The target is the transcriptional regulatory protein AfsQ1 from Maritalea.

Target sequence: METVLLIDDDDQIIDFLTPLLQEEGFRVLSCADGEAGLNLLKTTTPDLIVVDAMMPRIDGYQFLWHLNASPQTADIPTMMLTSRANASDVSYGKSLGADVYLTKPFQGKEVIACLNYLRVVSQEARKTV

Starting minibinder: PSTITVPARPFMREKFLETVRLLKERGVIPAVPSEEAARAIRRDSVAMTSDQFNAFAEIWKAL

This is the structural model for those sequences.
Amino acid sequence: METVLLIDDDDQIIDFLTPLLQEEGFRVLSCADGEAGLNLLKTTTPDLIVVDAMMPRIDGYQFLWHLNASPQTADIPTMMLTSRANASDVSYGKSLGADVYLTKPFQGKEVIACLNYLRVVSQEARKTV
Amino acid sequence: PSTITVPARPFMREKFLETVRLLKERGVIPAVPSEEAARAIRRDSVAMTSDQFNAFAEIWKAL
């Protein structure tokens, strides 16, 4: 059973995605901000991360920067939920380590499709070892 | 409508480029004209609709 960490300060997004991902067979952990997410990662290693771009204090881009600074977390496949699909977000996200970006508004099936892609990428990385 | 953007990671770059090439060949995304080729210098990622991303993911899995 693969674990997804959801990081979003919008309770409506967490409440929408949690049962949807559970029905797909994921164990779901959630945090309401980037600091809580970084603290959880000190003791827990999820298989996949979904992080919102816009959060107070530590936003999604800063979260990715911290994630990539530690070898323990840098290889966890990550998708970002963003309200802007612009080239600068993609450019910064690539240097910060997000593996796929999905713009809001989105459908639940789009999150699932992105996560299934990340699972394939993760499995391919293990095969090359 | 949502957009799904996939960046090319260094260890997957060859597979990423082949997947994008096949998408262009099959007409799922536009082939790049000469002006688009100049902009392709920044082509470390591909932005797609949901349907285009589903095709991307299927090709990726098959490679």

None of these binders was made or assayed, so every structure and outcome here is a prediction.

## Trial 1: A8D

A8D ranked worse than the starting design, which remained the current lead. Binder Ala8 sat in the loop just after the binder's strand, and neither it nor the aspartate made a lasting contact with the target. The losses were in the strand itself, where Thr5 came off target Tyr101 and Val6 came off target Tyr117. The aspartate may have disturbed how the neighboring strand lay.

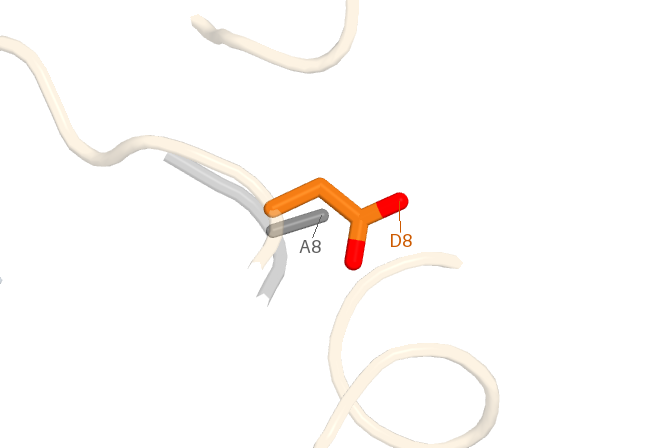
A8D in close-up, with the old side chain gray and the new one orange; target residues, blue in the close-ups, are too distant to appear here. In every panel, a dashed line is a polar contact in that particular model; the text goes by what most predictions agree on, which may be fewer bonds.

## Trial 2: T3K

With T3K, the design ranked about level with the current lead, and the edit was not kept. Binder Thr3, in the strand, had rested against target Ala85 and paired backbone to backbone with target Thr103. Lysine preserved the pairing but gave up the Ala85 contact. Its side chain hydrogen-bonded to the target backbone at Thr103 and Pro105 and formed a salt bridge with target Glu110, which switched its hydrogen bond from binder Ser2 to binder Ser50. Gains and losses apparently canceled.

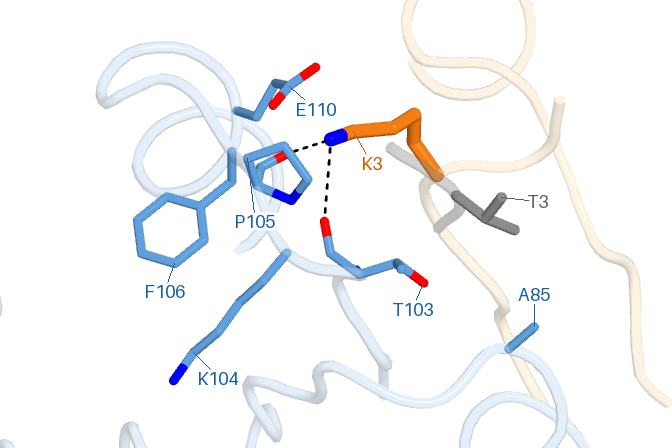
T3K beside target Ala85, Thr103, Pro105 and Glu110.

## Trial 3: S2K

S2K ranked far worse than the current lead. Binder Ser2, just ahead of the strand, had lain against target Phe106 and hydrogen-bonded to target Glu110. A lysine might look like a good partner for that glutamate, but the variant could not be placed reliably on the target. Its long side chain may have been too much for a spot that suited a small hydroxyl group.

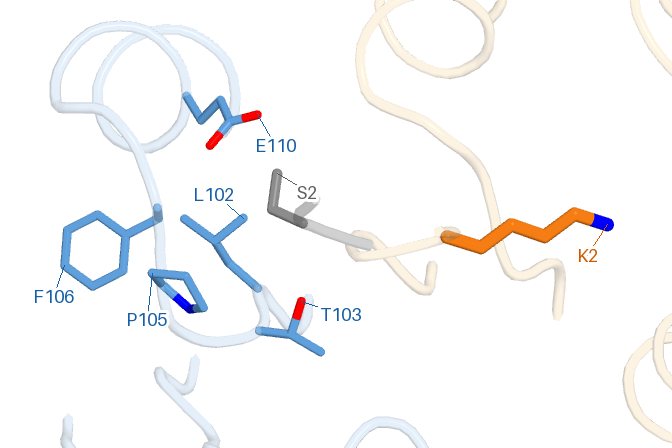
S2K laid onto the earlier design's pose, near target Leu102, Phe106 and Glu110.

## Trial 4: D44Q

The D44Q variant ranked far worse. Binder Asp44, in the loop after the second helix, had formed a salt bridge with target Lys94, and with glutamine no dependable binding pose emerged. The edit removed a charge and lengthened the side chain at once, so this trial alone could not say which mattered.

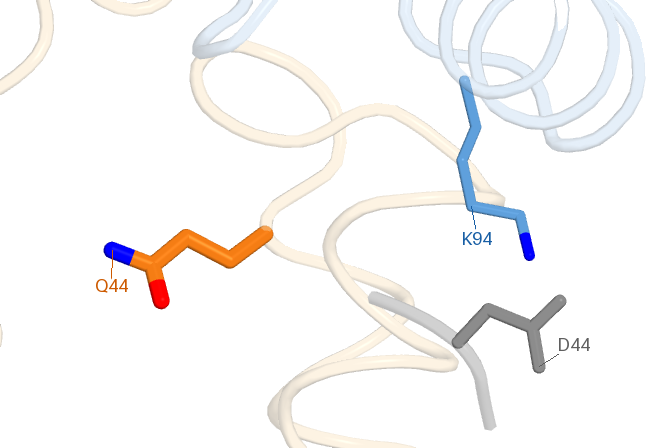
D44Q overlaid on the earlier design's pose, with target Lys94.

## Trial 5: I4R

Making I4R gave a design that ranked far worse. From the binder's strand, Ile4 had packed against target Leu102 and Cys114, a nonpolar patch spanning a strand and a helix. The arginine variant had no convincing placement, probably because burying a long, charged side chain on such a patch is costly.

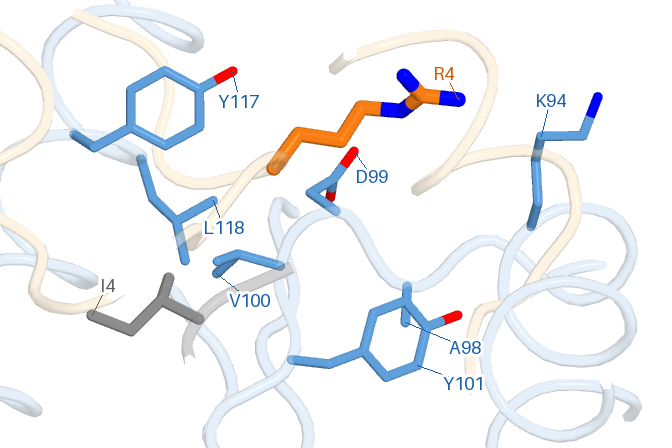
I4R on the earlier design's pose, among target Asp99, Val100, Tyr101 and Tyr117.

## Trial 6: S2V

S2V ranked far worse than the current lead. Binder residue 2 left target Phe106 and Glu110 and settled against target Cys114 as the pose shifted. Binder Pro1 now paired with the backbone of target Thr103, binder Thr3 moved over to target Tyr101, and binder Ile4 lost target Leu102.

In effect, the strand had slipped by two residues. Valine cannot make serine's side-chain hydrogen bond, and it may have preferred the nonpolar site that Ile4 had occupied.

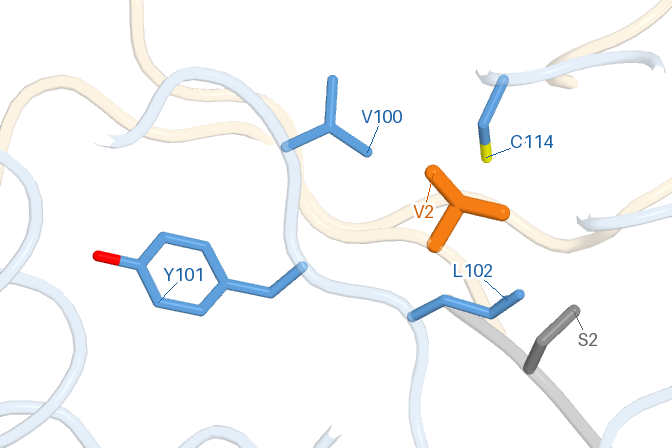
S2V with the old binder laid onto the new pose, near target Val100, Tyr101, Leu102 and Cys114.

## Trial 7: R42F

R42F left the ranking essentially unchanged and was not carried forward. Binder position 42, in the second helix, had no persistent target contact as arginine or as phenylalanine. Elsewhere, packing was lost between binder Thr5 and target Tyr101 and between binder Trp60 and target Glu124, at little apparent cost.

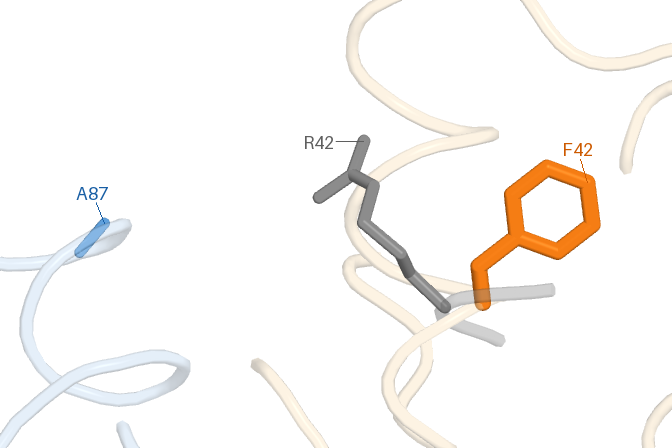
R42F with target Ala87.

## Trial 8: F53Y

The design carrying F53Y ranked far worse. Binder Phe53, on the third helix, had nestled against Ala113, Cys114 and Tyr117 on a target helix. Tyrosine adds only a hydroxyl, yet the predicted pose became unreliable. The likely reason is that this snug, largely nonpolar site offered the hydroxyl neither room nor a hydrogen-bond partner.

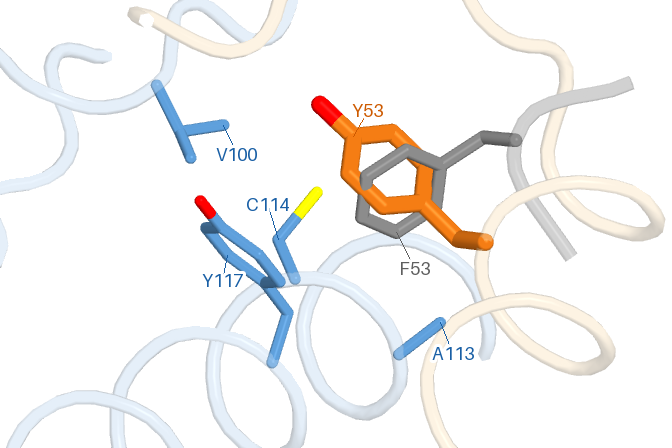
F53Y among target Val100, Ala113, Cys114 and Tyr117.

## Trial 9: S2Y

S2Y ranked far worse, leaving the starting design as the current lead. An aromatic ring could in principle stack on target Phe106, but binder Ser2's contacts with that residue and target Glu110 gave way to an uncertain pose. Charged, branched and aromatic replacements had all fared badly, which suggested that serine's small size mattered.

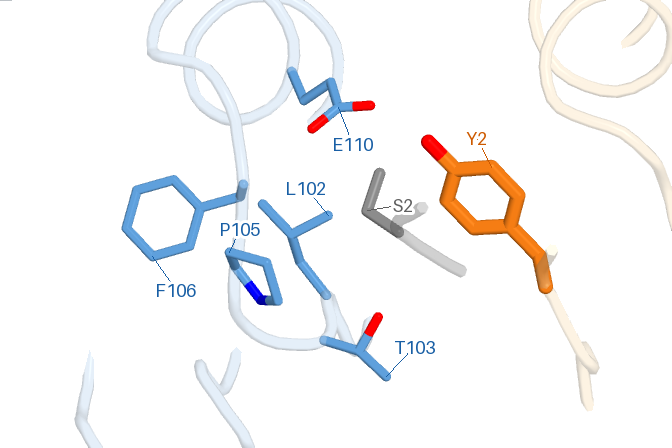
S2Y placed on the earlier design's pose, beside target Pro105, Phe106 and Glu110.

## Trial 10: P7L

P7L ranked far better and became the current lead. Binder Pro7, at the end of the strand, had touched target Lys94, Asp99 and Tyr101. Leucine kept those contacts, reached target Val90 and Ala98, and made a backbone-to-backbone hydrogen bond with Asp99. Proline has no backbone NH to donate, so the edit plausibly helped both by extending the strand pairing and by covering more nonpolar surface.

Binder Arg9 also gained a salt bridge to target Asp75 and a hydrogen bond to the backbone of target Ala74, while binder Ser50 hydrogen-bonded to target Glu110. Binder Thr5 lost its packing against target Val90 and Tyr101.

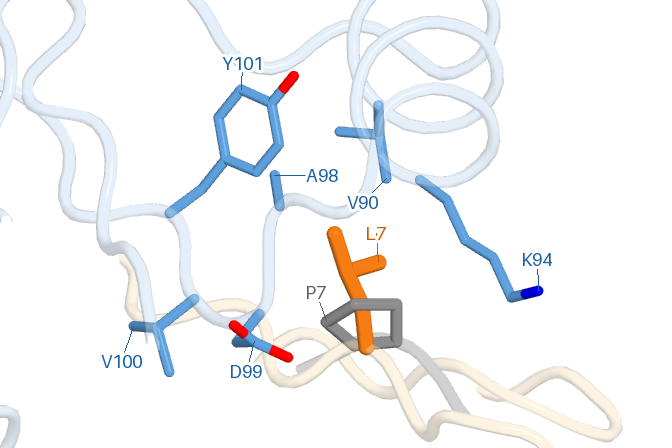
P7L surrounded by target Val90, Lys94, Ala98, Asp99 and Tyr101.

## Trial 11: T5P

Added to the P7L design, T5P ranked far worse. Binder Thr5 had paired with the backbone of target Tyr101 in the middle of the strand, and the proline variant found no trustworthy pose. Proline removes the amide hydrogen and restricts the backbone, so it probably broke the pairing, the reverse of what happened at position 7.

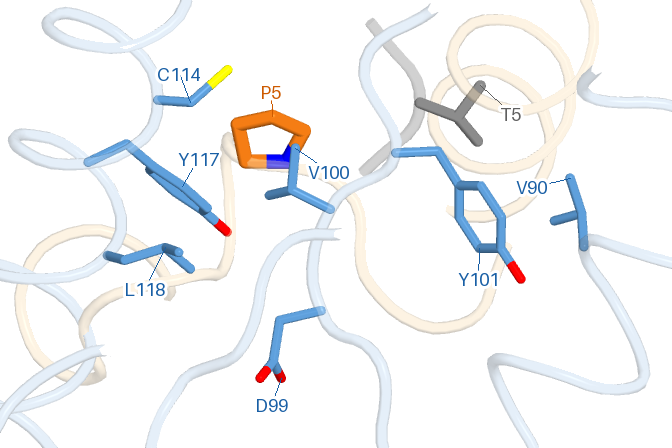
T5P laid onto the earlier design's pose, near target Val90, Val100 and Tyr101.

## Trial 12: R42Y

Against the current lead, R42Y ranked far worse. Binder Arg42 had no stable target contact to lose, yet the tyrosine variant could not be positioned with confidence. The contacts did not explain this, and the similar phenylalanine had been tolerated in the starting design.

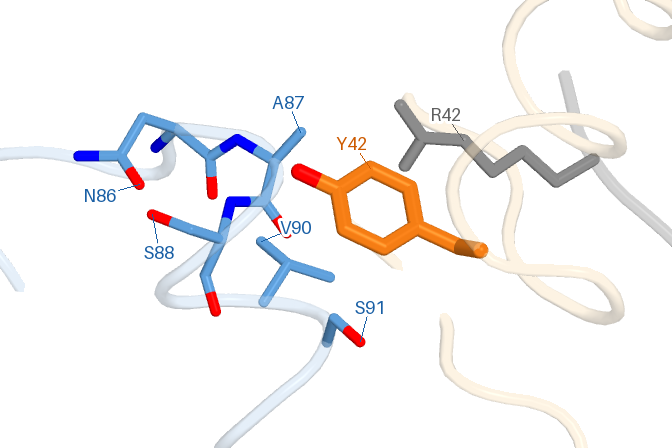
R42Y overlaid on the earlier design's pose, with target Asn86, Ala87, Ser88, Val90 and Ser91.

## Trial 13: T5V

T5V ranked about the same as the current lead, so threonine stayed. Binder Val5 retained the backbone hydrogen bond to target Tyr101 and added packing against that residue, while binder Thr3 gained packing on target Thr103. Valine and threonine are similarly shaped, beta-branched residues that suit strands. Taken with T5P, this suggested that the backbone mattered more here than the hydroxyl.

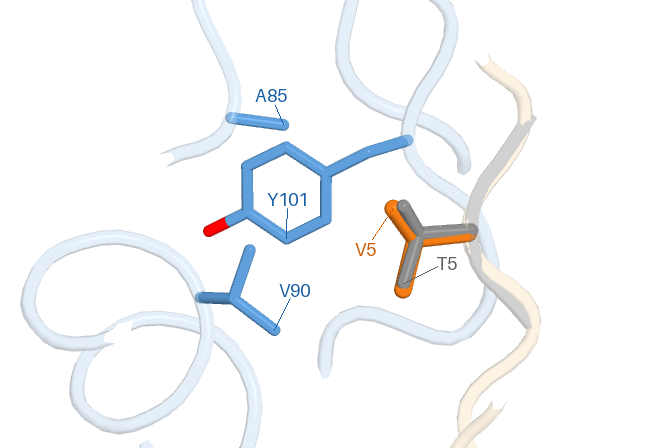
T5V beside target Ala85, Val90 and Tyr101.

## Trial 14: D44G

D44G ranked better and joined P7L in the current lead. Binder Asp44 had both packed against target Lys94 and formed a salt bridge with it, whereas glycine only grazed it. Lys94 instead hydrogen-bonded to the backbones of binder Ala8 and Arg43. Binder Leu7 lost contact with target Val90, as did binder Trp60 with target Val121.

Glycine may have given the loop the room or flexibility to offer the lysine backbone oxygens. The salt bridge was dispensable in this design, so glutamine's earlier result may have come from losing the charge while still crowding the site.

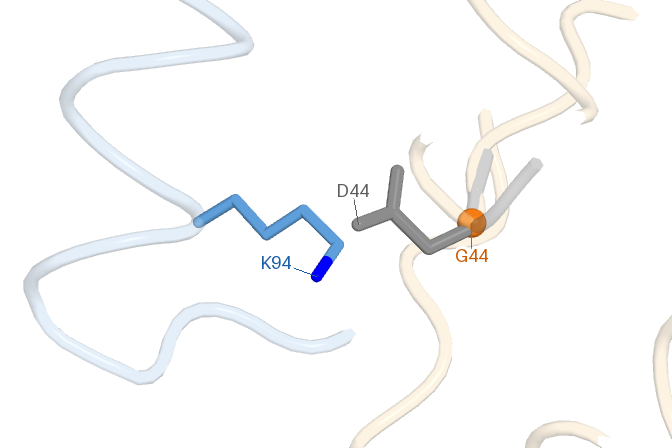
D44G next to target Lys94.

## Trial 15: T3L

On the design with P7L and D44G, T3L ranked far worse. The backbone of binder Thr3 had hydrogen-bonded to target Thr103, and with leucine the pose was no longer well defined. Leucine could in principle make the same backbone bonds, so the contacts left the cause open. Since lysine had been tolerated in the starting design, the position may favor a side chain with a polar group.

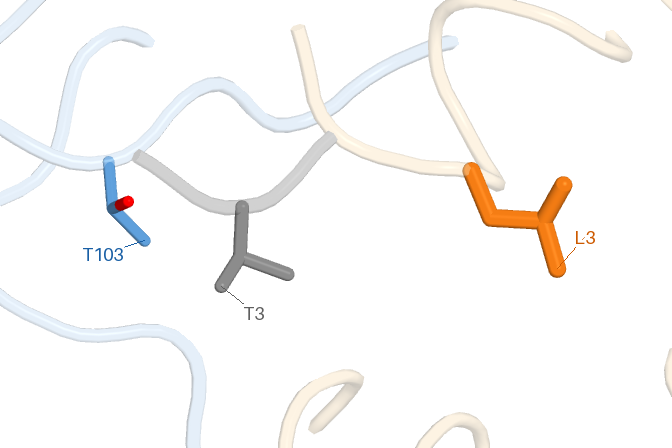
T3L on the earlier design's pose, with target Thr103.

## Trial 16: A8E

A8E ranked on a par with the current lead and was set aside. The backbone hydrogen bond from binder Ala8 to target Lys94 disappeared, as did the one from binder Arg43, and the glutamate hardly reached the lysine. In apparent compensation, binder Thr5 and Leu7 packed against target Val90, and Leu7 also met target Val100. Aspartate had done harm here, but the difference could reflect either glutamate's extra length or the changed lead.

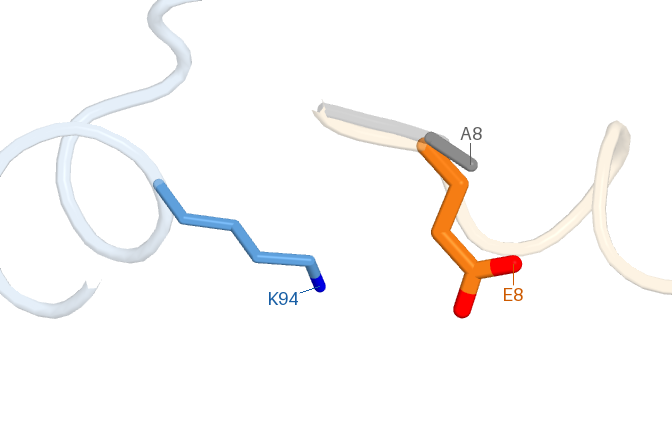
A8E near target Lys94.

## Trial 17: L7I

L7I made no real difference to the ranking, and leucine was retained. Binder Ile7 kept the packing against target Lys94, Ala98, Asp99 and Tyr101, along with the backbone bond to Asp99. It and binder Thr5 picked up target Val90, and binder Trp60 regained target Val121, but binder Ala8 lost its bond to Lys94. Either aliphatic residue seemed able to fill the site while supplying a backbone NH.

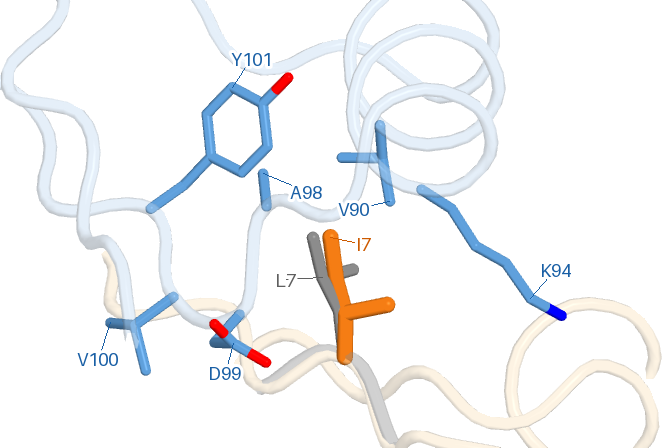
L7I among target Val90, Lys94, Ala98, Asp99 and Tyr101.

## What this target wants from a binder

The best design overall carried P7L and D44G, and in predicted binding it ranked far better than the start.

Final sequence: PSTITVLARPFMREKFLETVRLLKERGVIPAVPSEEAARAIRRGSVAMTSDQFNAFAEIWKAL

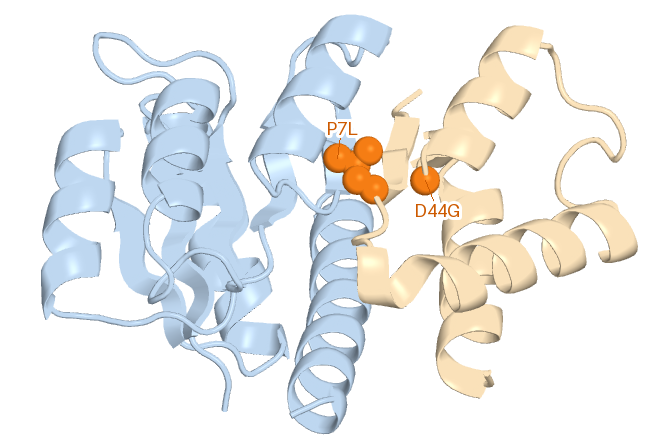
The whole final complex, with the target pale blue, the binder pale orange and the changes P7L and D44G marked by orange spheres.

The predictions favored a binder strand whose backbone, at positions 3, 5 and 7, paired with target Thr103, Tyr101 and Asp99. Along that stretch they favored a small serine at binder position 2, against target Phe106 and Glu110, and a nonpolar isoleucine at 4, against target Leu102 and Cys114. Threonine or lysine served at 3, threonine or valine at 5, and leucine or isoleucine at 7. Glycine did best at binder position 44, with target Lys94 bonded to the binder's backbone.

The rest of the modelled interface lay largely along a target helix. Binder Phe53 sat against target Ala113, Cys114 and Tyr117, and binder Val6, Phe56 and Trp60 also gathered around Tyr117. Binder Phe11 and Met12 covered target Ala125 and Val121, binder Lys15 and Trp60 engaged target Glu124, and binder Arg9 bridged Asp75 and Asp99 in the target's loops. Of these binder residues only Phe53 was varied, so the others' roles rest on the structure alone.

The predictions disfavored proline at binder positions 5 and 7, larger residues at 2, leucine at 3, arginine at 4, aspartate at 8, glutamine at 44, an added hydroxyl at 53 and, for no evident reason, tyrosine at 42.